User: The target is a DUF1858 domain-containing protein from Desulfobacter.

Target sequence: MTDKSENSSSTGAIEPGMTVLDIVSTYSATQEVFKRWDDKAGECICCNALFEPLETVSEKYNLDLSALVQELKKAADNCRNRINP

Starting nanobody, numbered sequentially along the chain: EVQLQASGGGLVQAGGSLRLSCAASGRTSGLYLMAWFRQAPGKEREFVTAIMWKNGRRSYTDSVKGRFTISRDNAKNTVYLEMNSLKPEDTAVYYCATFLEEKDPDGYGYLLPLYWGQGTQVTVSS

Structure prediction before any mutation:
């Protein structure tokens, strides 16, 4: 039982143009990702950047955008499956 | 626990207007953001608009800019969504949602998980 499902190739679940609010409202587990990244940002990202696209967040806080997107995607998948790390 | 009550939905002809309300009650200390989302049949729920409680900053999805206006009434812990120039594609169940802010013992603010109210139906006929 290991066959991959290709049902969601067009979802684009997390993209750099999405705002913080779009992301946390769609995938509740992503809020914890932003909390972990607050240390790098020096402040609460969700508190201060809810209306900002991830691209703007990465520029404002000098963050690695692709790394942040990857962690957000991982959390979104884990939210559905409840995978414990 | 905070409770959200959305109301004001209904049936309207294209080009018409509606005003939705979302009243917060129960635990309302720390209101930080109130937002509207909508879900059309067979589609994913999507962001419509939001307002920051403290500074009144607003955001709108592109498809509603210039037609929808969000506002708030601090005394009533209520936000309003004025929807003008309605189109059939605005037909959806509209949900309000809120973030509440808490502070830890060091005074650092953080947001509680987004809380969702029940929806109100908006139907725009052509």
């Amino acid at each position: 039982m290991t066959d991959k499902s290709e049902n969601s190739s067009s979802t684009g679940a997390i993209e750099p143009g999405m705002t913080v609010l779009d992301i946390v409202s769609t995938y509740s587990a992503t809020q914890e990702v932003f909390k972990r990244w607050d240390d790098k940002a020096g402040e609460c990202i969700c508190c201060n950047a809810l209306f900002e696209p991830l691209e703007t967040v990465s520029e404002k806080y000098n963050l690695d955008l692709s790394a942040l997107v990857q962690e957000l995607k991982k959390a979104a998948d884990n939210c559905r499956n409840r995978i414990n790390p | 626990e905070v409770q959200l009550q959305a109301s004001g939905g209904g049936l309207v002809q294209a080009g018409g207007s509606l005003r939705l309300s979302c009243a917060a009650s129960g635990r309302t200390s720390g209101l930080y953001l109130m937002a509207w989302f909508r879900q059309a049949p067979g589609k994913e729920r999507e962001f419509v608009t939001a307002i920051m409680w403290k500074n009144g900053r607003r955001s709108y999805t592109d498809s509603v800019k210039g037609r929808f206006t969000i506002s708030r009434d601090n005394a009533k812990n209520t936000v309003y969504l004025e929807m003008n120039s309605l189109k059939p594609e605005d037909t959806a169940v509209y949900y309000c949602a809120t973030f509440l802010e808490e502070k830890d013992p060091d005074g650092y603010g953080y947001l509680l998980p987004l809380y969702w109210g029940q929806g109100t139906q908006v139907t725009v006929s052509s």

Model: Every structure and effect described here is computed, not measured.

User: In the first round, should Leu33Asp/Arg57Lys bind the target worse than the starting design?

Model: Yes, it is predicted to bind far worse. In the starting binder, Leu33 rests against the target's Leu50 and Phe51, while Arg57 touches Phe51 and forms a salt bridge with Glu52. The variant has no reliable pose. Placing a charge against hydrophobic residues is probably costly, but the two mutations are not separated here. The starting design remains the incumbent.

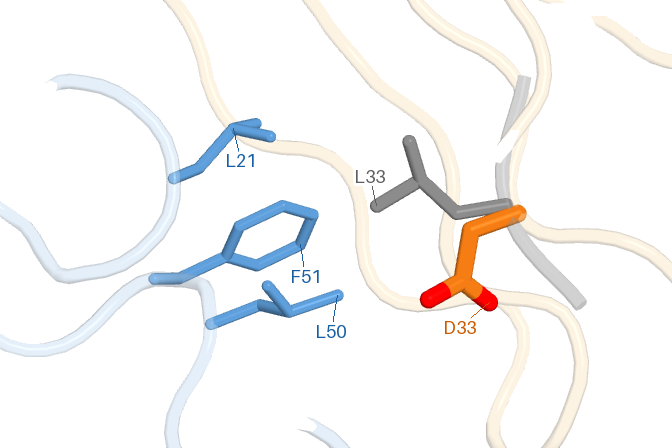
Leu33Asp laid onto the earlier pose near the target's Leu21, Leu50 and Phe51, with the old side chain gray, the new one orange and target residues blue. Only one of the repeated predictions is pictured each time, with dashes for its possible hydrogen bonds; only those that persist from model to model count as bonds in the text.

User: Would Leu111Met be worth keeping?

Model: No, predicted binding declines. Leu111, in the binder's CDR3, lies against the target's Cys46 and Cys47, and its backbone hydrogen-bonds to Gln31. Methionine retains all of this, so the contacts leave the loss unexplained. Branched leucine may simply fit better than a more flexible chain.

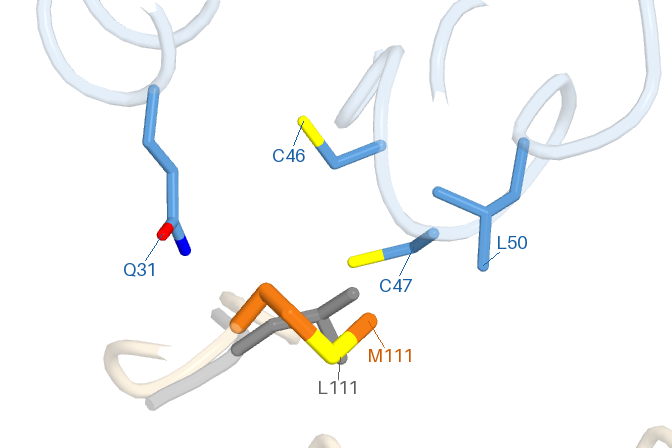
Leu111Met beside the target's Gln31, Cys46, Cys47 and Leu50.

User: Would Met52Leu tighten or loosen the grip?

Model: Tighten it, according to the prediction. Both residues at this CDR2 position touch the target's Phe51. Leucine may offer the ring a similar hydrophobic surface with less flexibility to lose. This variant becomes the incumbent.

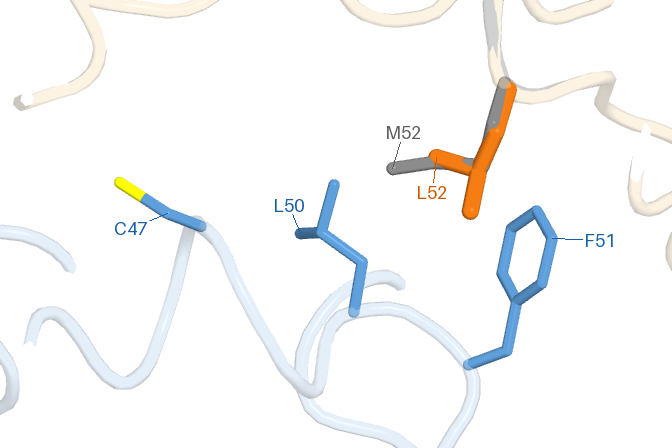
Met52Leu with the target's Cys47, Leu50 and Phe51.

User: What does Tyr110Ile do to affinity?

Model: It lowers predicted affinity sharply. The binder's Tyr110 only grazes the target's Cys44 and Cys47, and isoleucine grazes just Cys47. So small a contact change hardly explains the loss. Tyrosine might help shape CDR3, and it stays.

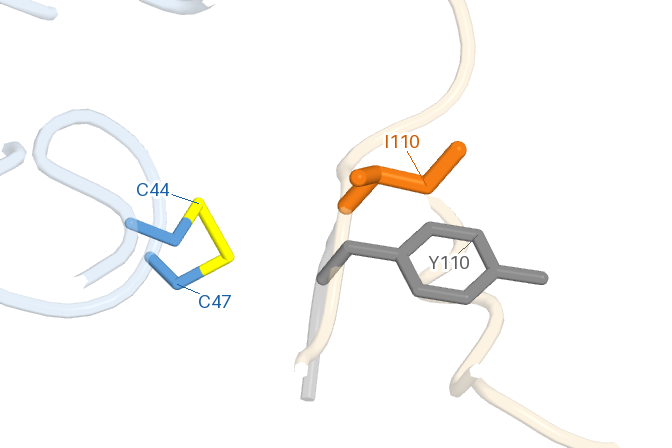
Tyr110Ile near the target's Cys44 and Cys47.

User: Does Leu111Gly make this a better binder?

Model: No, a far worse one in the prediction. Glycine removes the side chain that covers the target's Cys46 and Cys47, and no dependable pose emerges. It may also loosen the stretch of backbone that bonds to Gln31.

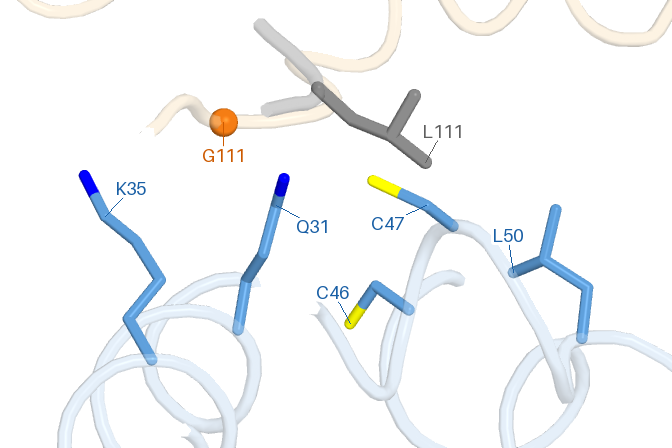
Leu111Gly laid onto the earlier pose, with the target's Gln31, Lys35, Cys46, Cys47 and Leu50.

User: Does Phe99Ile enhance binding?

Model: No, it greatly reduces predicted binding. Phe99, in the binder's CDR3, reaches the target's helical Val24 and Gln31 as well as Leu50 in a loop. With isoleucine, the binder cannot be placed with confidence. Being hydrophobic is apparently not enough, and the broad ring may be needed to span these residues.

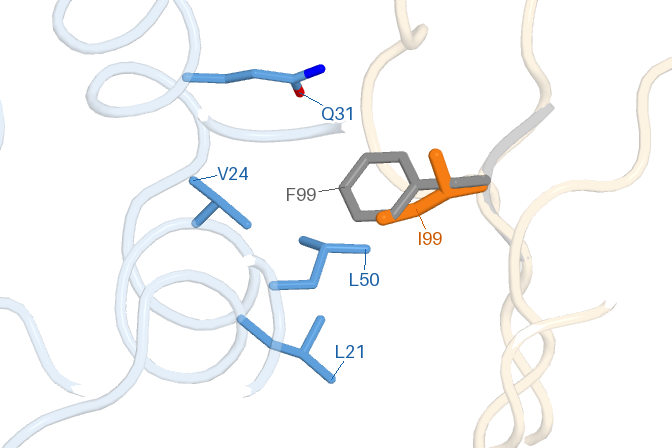
Phe99Ile laid onto the earlier pose, with the target's Leu21, Val24, Gln31 and Leu50.

User: Should Arg57Lys/Ser59Tyr bind worse than the incumbent?

Model: No, it should bind better, by the prediction. Lys57 gives up arginine's contacts with the target's Phe51 and Glu52, while Tyr59 touches Phe51 as serine did, plausibly with more surface. The binder's framework engages further, Phe37 reaching Leu21 and Phe47 reaching Phe51. Meanwhile its Tyr32 and Leu33 leave Leu50, and its Leu52 leaves Phe51. This round cannot credit either mutation alone, and both enter the incumbent.

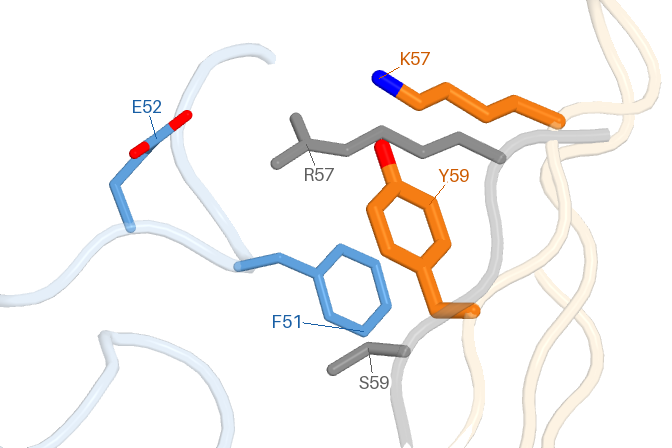
Arg57Lys/Ser59Tyr with the target's Phe51 and Glu52.

User: Would Leu111Trp be worth adopting?

Model: No, predicted binding falls steeply. Tryptophan lies against the target's Lys35, abandoning Cys46, Cys47 and the backbone bond to Gln31. The binder's Leu112 takes over the cysteines and Phe99 gains Leu21, but Ala50 loses Phe51. The large ring seems not to fit leucine's place.

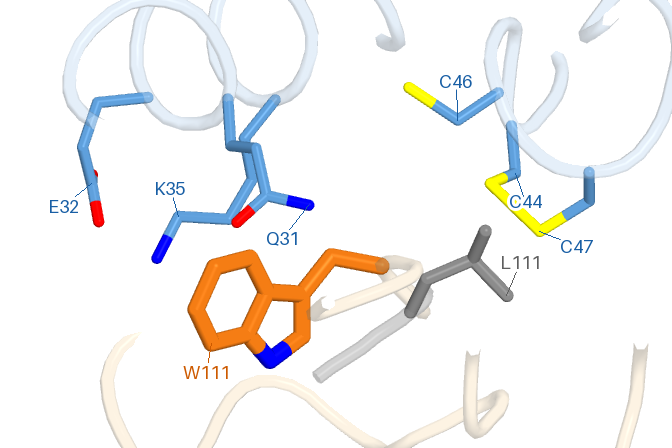
Leu111Trp among the target's Gln31, Glu32, Lys35, Cys44, Cys46 and Cys47.

User: Would Phe99His tighten or loosen the grip?

Model: It is predicted to loosen it greatly. In this incumbent, Phe99 rests on the target's Leu50, and the histidine variant yields no trustworthy pose. A smaller, polar ring is probably a poor partner for that hydrophobic side chain.

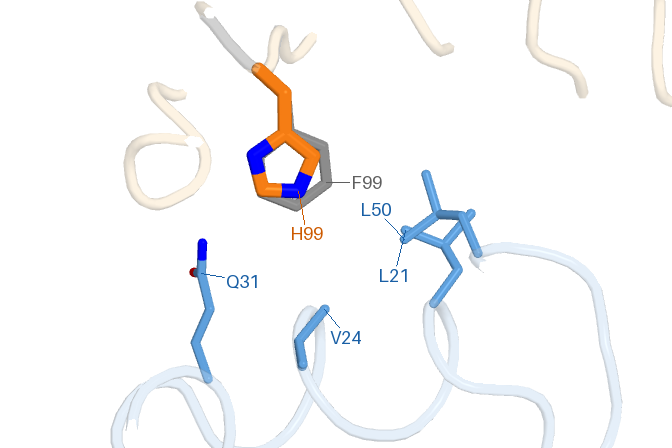
Phe99His laid onto the earlier pose, with the target's Leu21, Val24, Gln31 and Leu50.

User: What does Tyr32His do to affinity?

Model: It raises predicted affinity. Like tyrosine, histidine at this CDR1 position touches the target's Cys47 and hydrogen-bonds to its backbone. The binder's Phe99 now also reaches Gln31, and Glu101 reaches Cys47. Perhaps the smaller ring keeps the bond while letting CDR3 settle closer. His32 joins the incumbent.

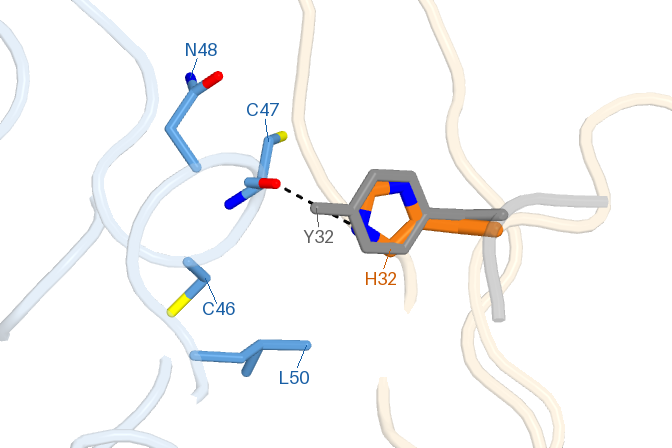
Tyr32His beside the target's Cys46, Cys47, Asn48 and Leu50.

User: Does Lys57Arg/Leu111Gly make a better binder?

Model: No, the modelled binder is far worse. Neither residue at 57 holds a steady contact, and Gly111 loses the target's Gln31, Cys46 and Cys47. The pose shifts, undoing the contacts gained in the previous round. New ones, including a salt bridge from the binder's Asp104 to the target's Lys35, do not compensate. Glycine is the likelier cause, given its earlier result.

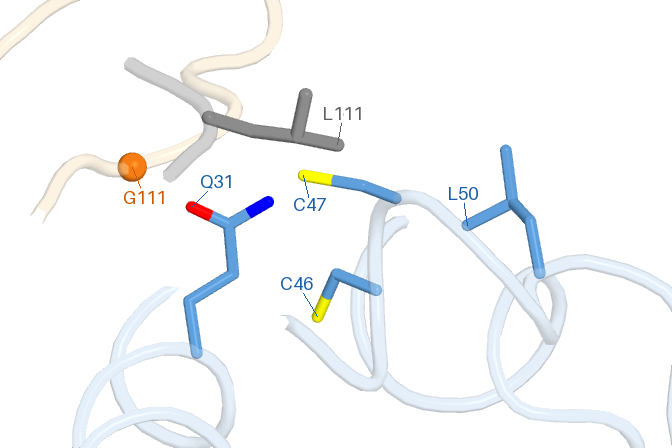
Leu111Gly with the target's Gln31, Cys46, Cys47 and Leu50.

User: Does Leu111Gly alone enhance this incumbent's binding?

Model: No, it cuts predicted binding heavily, so glycine needs no help from Arg57 to do the damage. Position 111 again loses its contacts and the pose moves. The binder's Leu112 slides onto the target's Cys46 and Cys47, but Ala50 loses Phe51, Phe99 loses Gln31 and Glu101 loses Cys47. Leu111 appears to hold the wider interface in register.

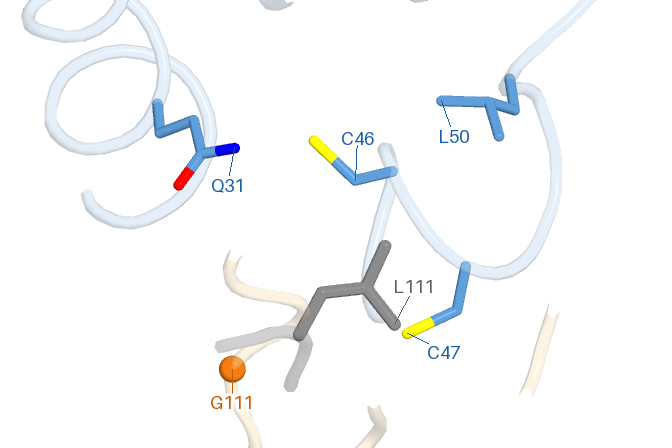
Leu111Gly near the target's Gln31, Cys46, Cys47 and Leu50.

User: With His32 present, should Phe99His bind worse than the incumbent?

Model: Yes, the prediction is worse. This time there is a pose, in which His99 keeps the target's Leu50 but loses Val24 and Gln31. The binder's Leu33 and Leu111 also close on Leu50, which apparently does not replace phenylalanine's reach to the helical residues.

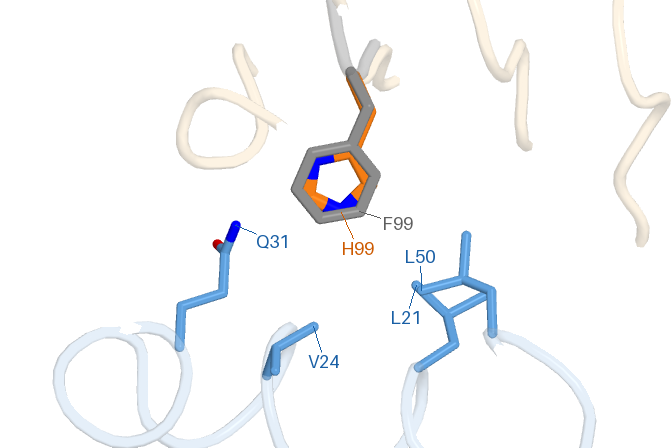
Phe99His with the target's Leu21, Val24, Gln31 and Leu50.

User: Would Lys57Arg/Gly109Pro be worth keeping?

Model: Not especially; predicted binding barely changes. Position 57 still has no steady partner, and proline brushes the target's Cys44 and Cys47 as glycine did, though the binder's Glu101 loses Cys47. This edge of CDR3 seems to tolerate a stiffer backbone. The incumbent stands.

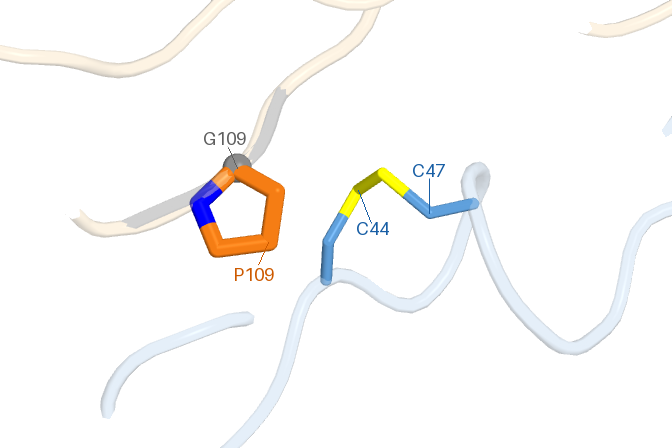
Gly109Pro near the target's Cys44 and Cys47.

User: Would Lys57Arg by itself tighten or loosen the grip?

Model: Neither, most likely, as predicted binding is about the same. Like lysine, arginine makes no steady contact, and the original salt bridge to the target's Glu52 does not return. That suggests Tyr59 supplied the earlier paired gain. Lys57 stays.

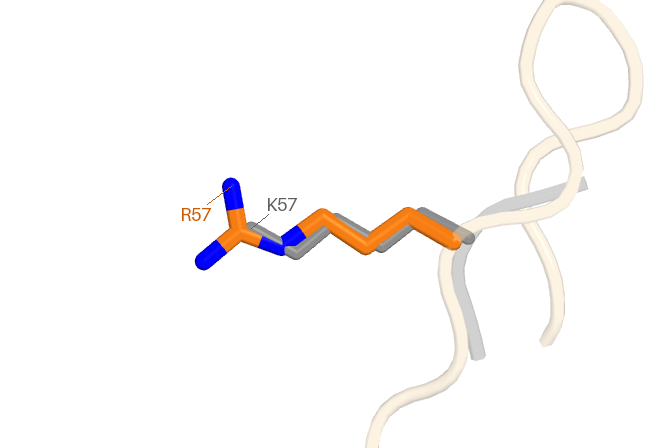
Lys57Arg, with no target residue close enough to be drawn.

User: What does His32Ile/Leu112Gln do to affinity?

Model: It lowers predicted affinity greatly. Isoleucine has no side-chain group for hydrogen bonding and loses hold of the target's Cys47, while Gln112 keeps leucine's backbone bond to Gln31. The binder's Leu33 trades Phe51 for Leu50, and Glu101 leaves Cys47. The visible damage points to position 32, but neither mutation is tested alone.

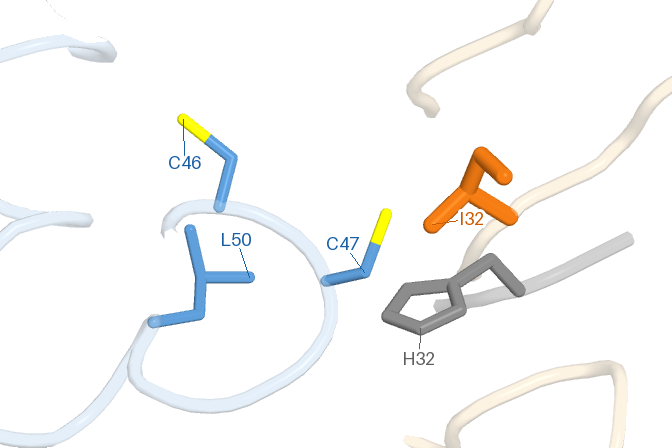
His32Ile beside the target's Cys46, Cys47 and Leu50.

User: Does Leu114Phe make a better binder?

Model: No, it is predicted to be worse. The binder's Leu114 sits against the target's helical Ser25, and phenylalanine keeps that contact while adding Leu21. The contacts do not account for the decline, though the rigid ring may sit awkwardly against the helix.

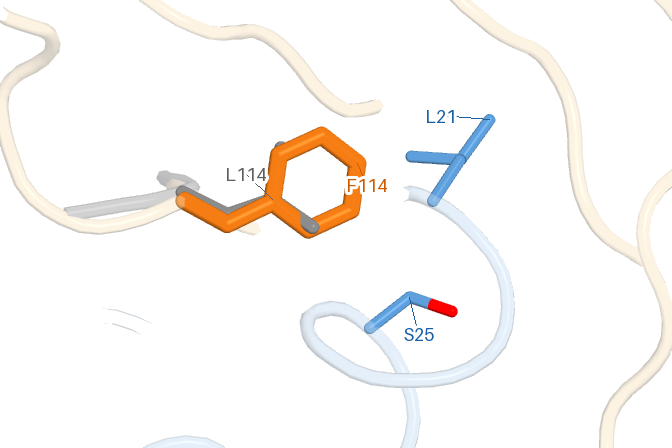
Leu114Phe with the target's Leu21 and Ser25.

User: Does Ala50Val enhance binding?

Model: No, it strongly reduces predicted binding. Valine still touches the target's Phe51, but the binder's Leu33 and Phe47 lose that ring, and Trp116 loses Ser25. The extra bulk probably props the surfaces apart, so alanine stays.

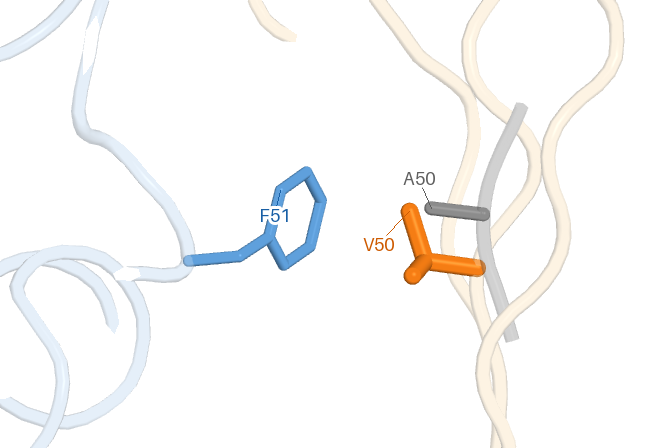
Ala50Val against the target's Phe51.

User: Which design is best overall, and what does this target want from a binder?

Model: The best carries Tyr32His/Met52Leu/Arg57Lys/Ser59Tyr. It has a confidently modelled interface and is predicted to bind far better than the starting design.

Its sequence is: EVQLQASGGGLVQAGGSLRLSCAASGRTSGLHLMAWFRQAPGKEREFVTAILWKNGKRYYTDSVKGRFTISRDNAKNTVYLEMNSLKPEDTAVYYCATFLEEKDPDGYGYLLPLYWGQGTQVTVSS

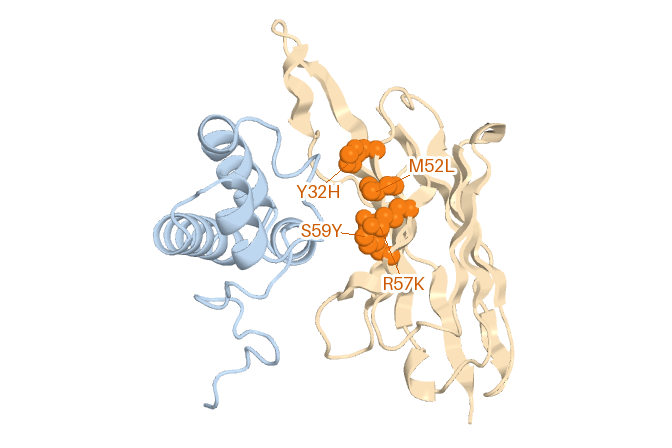
The whole final complex, with the target pale blue, the binder pale orange and side chains that differ from the start as orange spheres.

The predictions favor a close hydrophobic and aromatic enclosure for the target's Phe51, built from the binder's Leu33, Phe47, Tyr59 and a small Ala50. Leucine is preferred to methionine nearby at 52, while 57 can be lysine or arginine with no salt bridge.

At the target's Cys46 and Cys47, they favor leucine at binder position 111 over methionine, glycine or tryptophan, and a compact hydrogen-bonding ring, histidine, at 32. The backbones of Leu111 and Leu112 bond to the target's Gln31, and Phe99 provides the broad nonpolar ring spanning Val24, Gln31 and Leu50. The binder's Phe37, Phe47, Leu114 and Trp116 together cover the helical Leu21 and Ser25.

The predictions argue against adding bulk at binder positions 50 or 114, shrinking the ring at 99, or trading Tyr110 for isoleucine, despite its faint contact. On the weaker evidence of paired mutations, they also discourage a charge at 33 and losing the hydrogen bond at 32.